Biochemist: Our target is a DksA C4-type domain-containing protein from Pseudomonas: MLTREQLEQLGEHLRGTCKQIGAAVEELELGNDVDETRLEADLLDVDTELCVHCGWWHEVSELQYSEQEGGGLCEQCCDELGVEFE

The starting binder is an antibody Fv, numbered sequentially along each chain: VH: QVQLVQSGGEVKKPGASVKVSCKASGYDFDNMNISWVRQAPGQGLEWMGWIKEFRGTAKYAQKVQGRVSMTIDTHTSTANMELRSLRSDDTAVYYCAKTLPSSPGSKDKKQMLVWGQGTTVTVSS VL: DVVMTQSPLSLPVTLGQPASISCRSSQSKRKKKGKSYISWFQQRPGQSPRRLIYKASNLDSGVPDRFSGSGSGTDFTLKISRVEAEDVGVYYCMQVLQIPRTFGGGTKVEIK

The two are predicted to dock like this:
């Protein structure tokens, strides 16, 4: 379990990259045996969300939910998919 | 600087298979989204399909559905396109292409599409 | 499949003069807000294609601003404000409205 401070550090490290959570956790020395699925959900609390099409990490406000794709999409991915970005 | 380097040209007989590789170099992120486009001699461009590394989805043009497989080897940063049961009308230059942001991680919305150099596949009896 | 029809097939141009290439789609599936999902590509002789325009009017990174795109619905236009020698080649439009993506037949631009 990451502390709030560690989670914020992880979110800052990820935003603007397409790093895997596991790689980022290792680079920041945040421990081992982490639950990446749980961390992905927890990162929403620190304004960090993964685009489900390209795998880049964004601020939550930069993504738009797409029922078609089952998650948040960044504007570039909406453009590539022909999905309206509002 | 990102480059896509494709495998060398090939000559094949009808009924054989071909595998074209597309190696990405000079970029610093893990996820690949690769489109494949071909161009028969003296003809226009034809979209063949697209594969993405993130959550492993591939989509193919109906004309080649059932004969084509697209894969990504993340360890080598290499996309592969295999076309089976070759026919003479599969003779073409095969290109891979990838969309990049102008600056990785940037909120700047400018885009860039990078192309491989092309791989000539000739199918003749 | 969406059919993309380009005109003209061949476009002889004079250096320094404007050029215009048209593309028409067989379907008018417009998204909400009227956005048009058309890309334009340039292929110089002996080279790989290069994207110039995405989403009808946005320039790709590194593309000179003498290129512009416009249009909506089924009719789209690529313009070159002042043709340069390096602009020789074949130009293609492509729809991004649905899978499979489909290209127009191409317009060959040559210097007179």

Where does it sit?

Structural biologist: Mainly on two stretches of the target, one around H53 and W56, the other an acidic run from Q76 to E86. I mark binder residues heavy or light; all others are the target's. Every structure and binding effect here is computed, not measured.

Biochemist: Is heavy F54H + heavy Q111R deleterious to binding?

Structural biologist: No, it is predicted to be advantageous, and becomes the running best. Heavy H54 keeps the phenylalanine's contact with target L50 but loses V52 and G55. Heavy R111 still rests against target Q76, adding packing on W56 and a hydrogen bond to H58. Arginine's longer reach may explain the gain, though neither mutation is isolated.

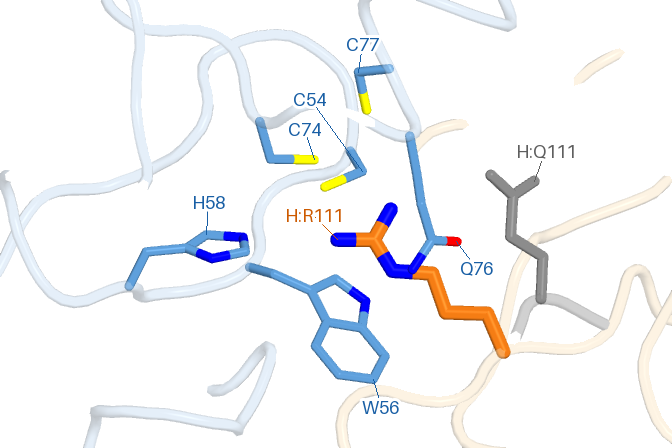
Heavy Q111R near target W56, H58 and Q76, with the old side chain gray, the new orange and target residues blue. The close-ups each come from a single predicted structure, whose polar contacts are dashed; the text goes by what most predictions agree on, which may be fewer bonds.

Biochemist: Is heavy R55Y + heavy R111E bad news for binding?

Structural biologist: Yes, very bad news, as modelled. In the running best, heavy R55 hydrogen-bonds to the target's G70 backbone, while heavy R111 meets W56, H58 and Q76. The candidate cannot be placed reliably, but removing two positive charges and adding a negative one plausibly suits this acidic target poorly.

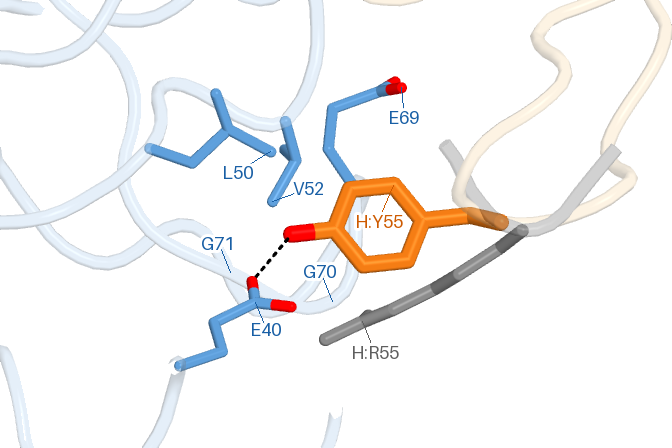
Heavy R55Y near target E40, E69 and G70.

Biochemist: Would heavy Y27W + heavy N33S bind any differently from the running best?

Structural biologist: Yes, far more weakly, by prediction. Heavy Y27 only grazes target C18, but heavy N33 lies against H53 and hydrogen-bonds to its backbone and side chain. Serine may be too short to do both, although the new contacts are uncertain.

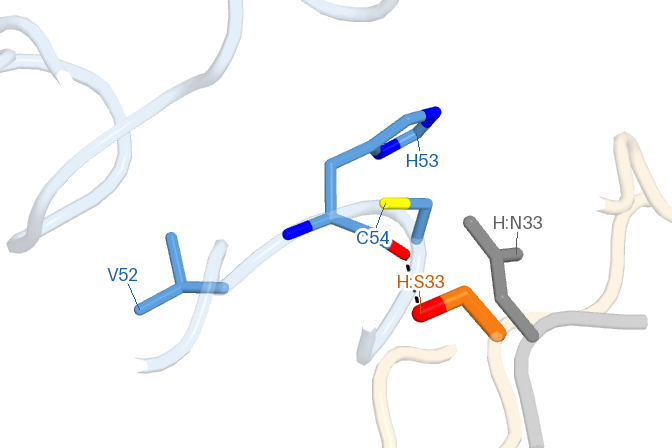
Heavy N33S beside target V52, H53 and C54.

Biochemist: Is the heavy G105Y + light I99S candidate a weaker or stronger partner?

Structural biologist: Weaker, the prediction suggests. Neither original residue touches the target consistently, and no dependable pose emerges, so contacts do not explain this. Perhaps the heavy CDR-H3 loop needs glycine's flexibility.

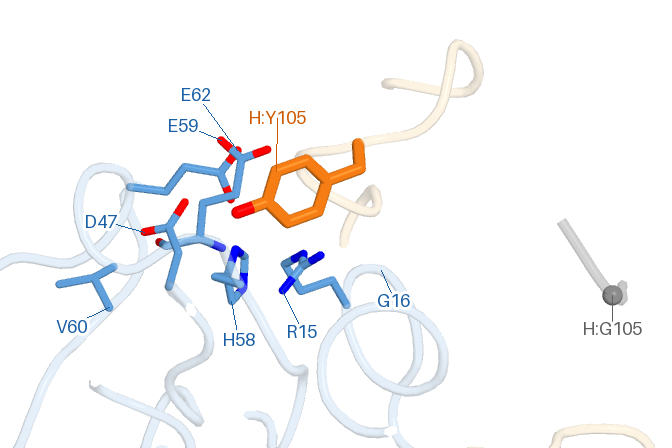
Heavy G105Y with target G16, H58 and E62.

Biochemist: How does heavy H54P + heavy R111I compare with the running best?

Structural biologist: It is expected to underperform, with its placement unresolved. Heavy H54 leans on target L50, and proline could distort that loop. Isoleucine's side chain cannot reproduce heavy R111's hydrogen bond to target H58.

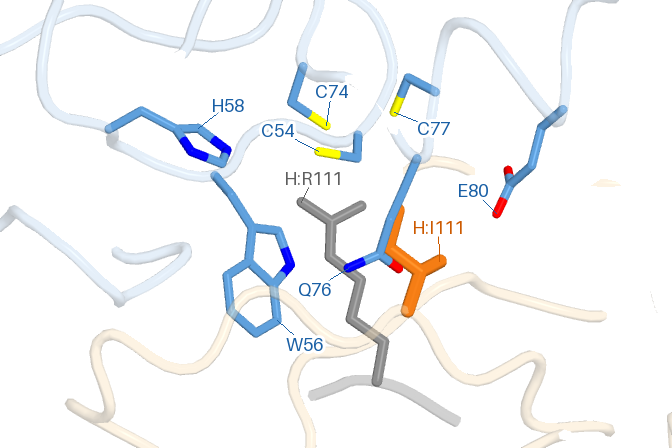
Heavy R111I near target W56, H58 and Q76.

Biochemist: Predict the consequence of heavy L100R + light Y37F for target engagement.

Structural biologist: Much weaker engagement is expected. Heavy L100 brushes target W56, and light Y37 rests on D79 and G82. The candidate puts a charge in place of a hydrophobic side chain and removes a hydroxyl, but without a trustworthy pose I cannot say which matters.

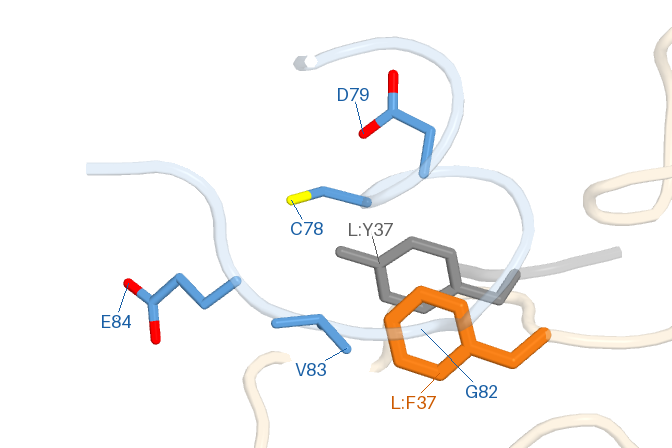
Light Y37F beside target D79, G82 and V83.

Biochemist: Is heavy K98R + heavy R111F deleterious?

Structural biologist: Yes, the prediction is deleterious. Heavy K98 has no lasting target contact. Phenylalanine might pack against target W56 as heavy R111 does, but it offers neither the charge nor the hydrogen bond to H58. Its actual position remains unclear.

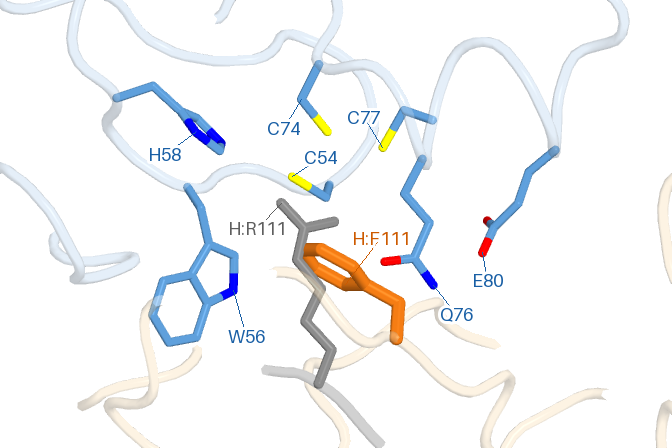
Heavy R111F near target W56, H58 and E80.

Biochemist: Is heavy D30G + light R101L bad news?

Structural biologist: Yes, bad news for predicted binding. Heavy D30 touches target C18 and bonds through its own backbone to Q20, while light R101 hydrogen-bonds to the target's E80 backbone. No convincing arrangement emerges; glycine may loosen its loop, and leucine's side chain cannot donate that bond.

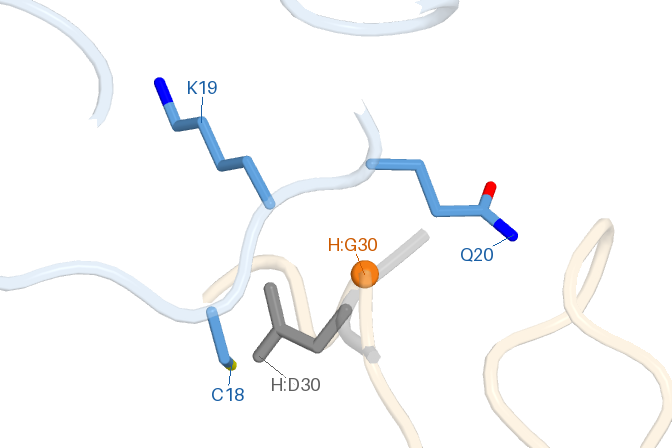
Heavy D30G beside target C18, K19 and Q20.

Biochemist: Would heavy N33D + light R101V change binding?

Structural biologist: Yes, computed binding is far weaker, with no settled pose. Aspartate lacks the amide donor that heavy N33 can offer target H53, and valine cannot replace light R101's bond to the E80 backbone. Either loss could contribute.

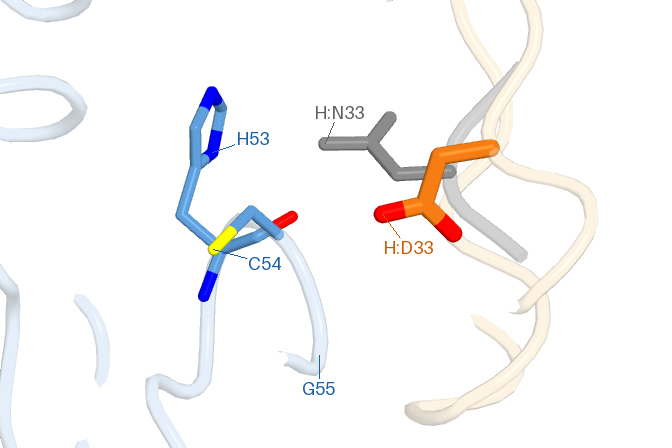
Heavy N33D beside target H53, C54 and G55.

Biochemist: Does heavy N31W + heavy K52T make a weaker or stronger partner?

Structural biologist: Weaker, it appears from the prediction. Heavy N31 hydrogen-bonds to the target backbone at C18, K19 and G55, while heavy K52 lies against H53 and forms a salt bridge with E69. The new geometry is uncertain, but tryptophan could crowd that network, and threonine has no charge for the bridge.

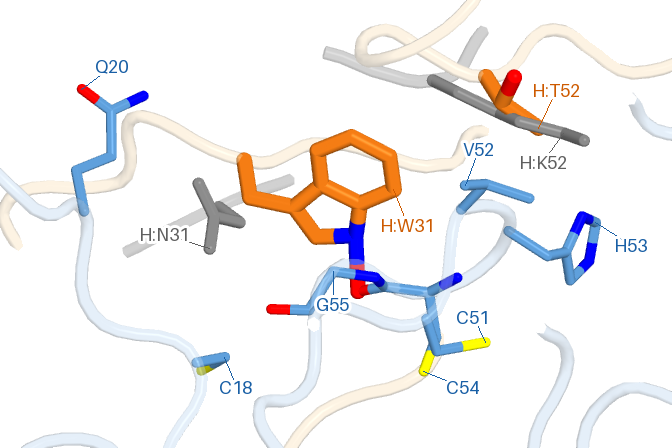
Heavy N31W + heavy K52T with target C18, H53 and G55.

Biochemist: Evaluate heavy H54N + heavy K109L against the running best.

Structural biologist: It is predicted to underperform by a wide margin. Heavy H54 contacts target L50, and heavy K109 pairs with E62. Asparagine offers less packing surface and leucine cannot form a salt bridge, though with no reliable pose these are only possible causes.

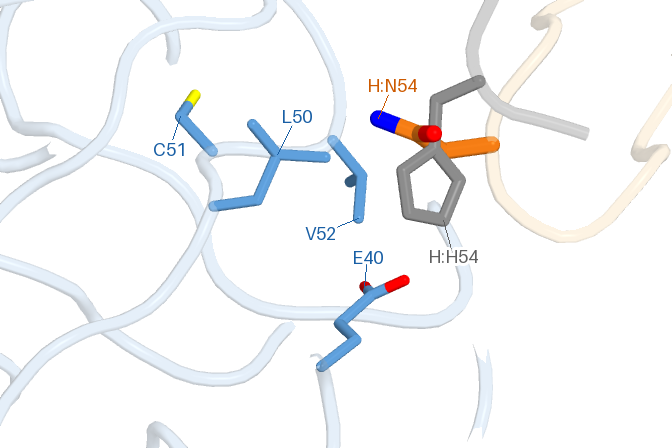
Heavy H54N near target L50 and V52.

Biochemist: What does heavy F29Y + light Q98N do to engagement?

Structural biologist: Much stronger engagement is predicted, making this the running best. Heavy F29 packs against target A23 and shares a backbone hydrogen bond with Q20; the tyrosine merely skims C18. Light position 98 has no persistent contact either way.

The pose shifts, however. Heavy D30 now meets target W56, and heavy N31 bonds to the V52 and H53 backbones. Heavy N31 loses its packing on G55, and heavy R55 its bond to G70. The gain may come from this reseating, which I cannot assign to either mutation.

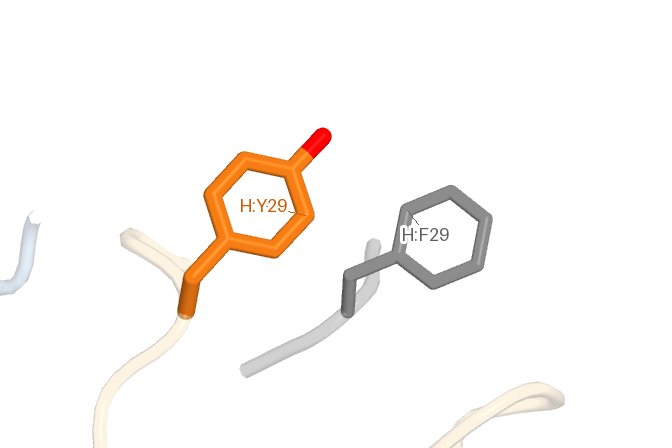
Heavy F29Y in superimposed binders, with no target residue close enough to draw.

Biochemist: Is heavy D30M + heavy S102R deleterious to binding?

Structural biologist: Yes, severely so in the prediction. Heavy M30 contacts target C18 instead of W56. Heavy R102 keeps serine's backbone bond to Q76 and adds packing there. Elsewhere, target E80 loses a hydrogen bond from heavy T99 and a salt bridge from light R51, so the cost may be spread across the interface.

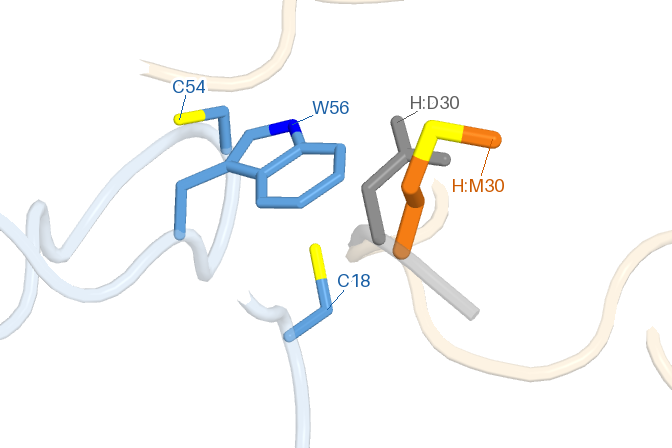
Heavy D30M near target C18, C54 and W56.

Biochemist: Is heavy M32L + heavy S102H bad news?

Structural biologist: No, it is good news for modelled binding, and becomes the running best. Heavy position 32 makes no stable target contact before or after. Heavy H102 retains the backbone bond to target Q76 and also packs against it. Arginine does likewise in the previous candidate, so that packing alone does not guarantee a gain, and the leucine may contribute.

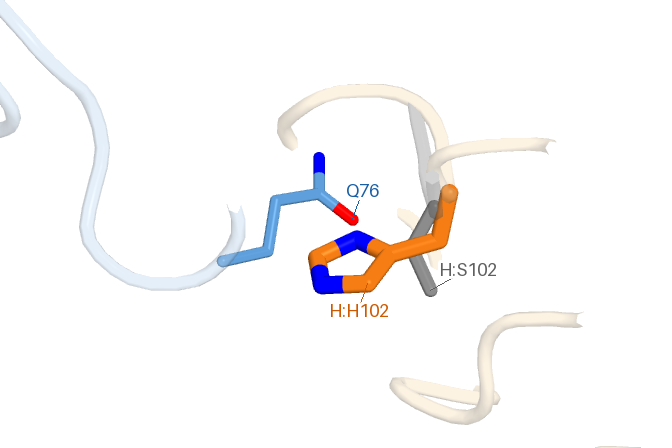
Heavy S102H beside target Q76.

Biochemist: Would heavy D30G + light K35R bind any differently?

Structural biologist: Yes, more weakly, as computed. Heavy G30 only brushes target C18, C54 and W56, where aspartate packs against W56. Light R35 preserves lysine's bond to the target's F85 backbone, but light Y37 loses its bond to the V83 backbone. Both losses plausibly matter.

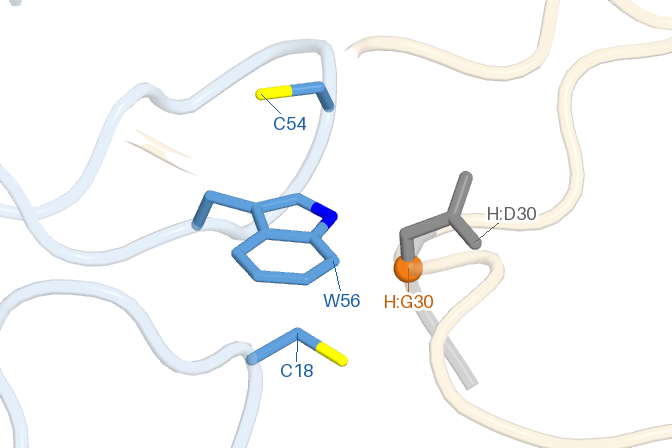
Heavy D30G near target C18, C54 and W56.

Biochemist: Is heavy N33D + light R101P a weaker or stronger partner?

Structural biologist: Far weaker, by prediction. Heavy D33 touches target H53 and C54 but loses both hydrogen bonds to H53. Light P101 gives up arginine's bonds to the E80 and L81 backbones. The pose shifts, with heavy CDR-H1 gaining contacts at target C18 and Q20 while heavy D28 and heavy D30 leave W56. The missing hydrogen bonds probably help hold the binder in register.

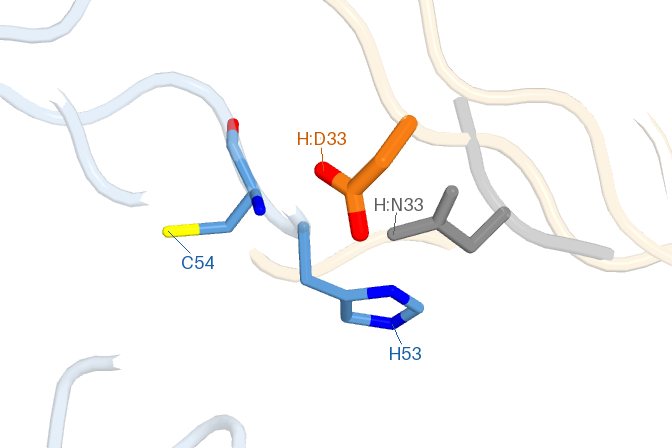
Heavy N33D beside target H53 and C54.

Biochemist: Which design is best overall?

Structural biologist: The one carrying heavy F29Y + heavy M32L + heavy F54H + heavy S102H + heavy Q111R + light Q98N. Its predicted binding is far better than the starting design's, and its interface is modelled with confidence. Its sequence is: VH: QVQLVQSGGEVKKPGASVKVSCKASGYDYDNLNISWVRQAPGQGLEWMGWIKEHRGTAKYAQKVQGRVSMTIDTHTSTANMELRSLRSDDTAVYYCAKTLPHSPGSKDKKRMLVWGQGTTVTVSS VL: DVVMTQSPLSLPVTLGQPASISCRSSQSKRKKKGKSYISWFQQRPGQSPRRLIYKASNLDSGVPDRFSGSGSGTDFTLKISRVEAEDVGVYYCMQVLNIPRTFGGGTKVEIK

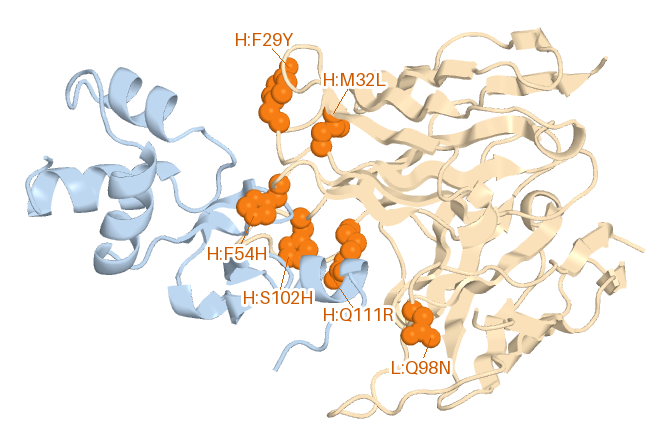
The whole final complex, with the target pale blue, the binder pale orange and side chains that differ from the start as orange spheres.

Biochemist: So what does this target want from a binder?

Structural biologist: The predictions favor positive side chains facing its acidic residues. In the final design, heavy R111 pairs with target D79 and E80, light K55 with D79, light R51 with E80, and heavy K52 with E69.

They also favor hydrogen bonds to the target's backbone: heavy N31 and heavy N33 around V52 to C54, light R101 at E80 and L81, light Y37 at V83, and light K35 at F85. Target W56 is covered by compact residues, heavy D28, D30, P101, S103 and P104, while the histidines at heavy 54 and 102 rest on target V52 and Q76.

Because mutations come in pairs, individual preferences remain inferences. Still, the predictions repeatedly disfavor candidates that make heavy 111 acidic or hydrophobic, replace heavy D30 or heavy N33, or put a nonpolar side chain in place of light R101.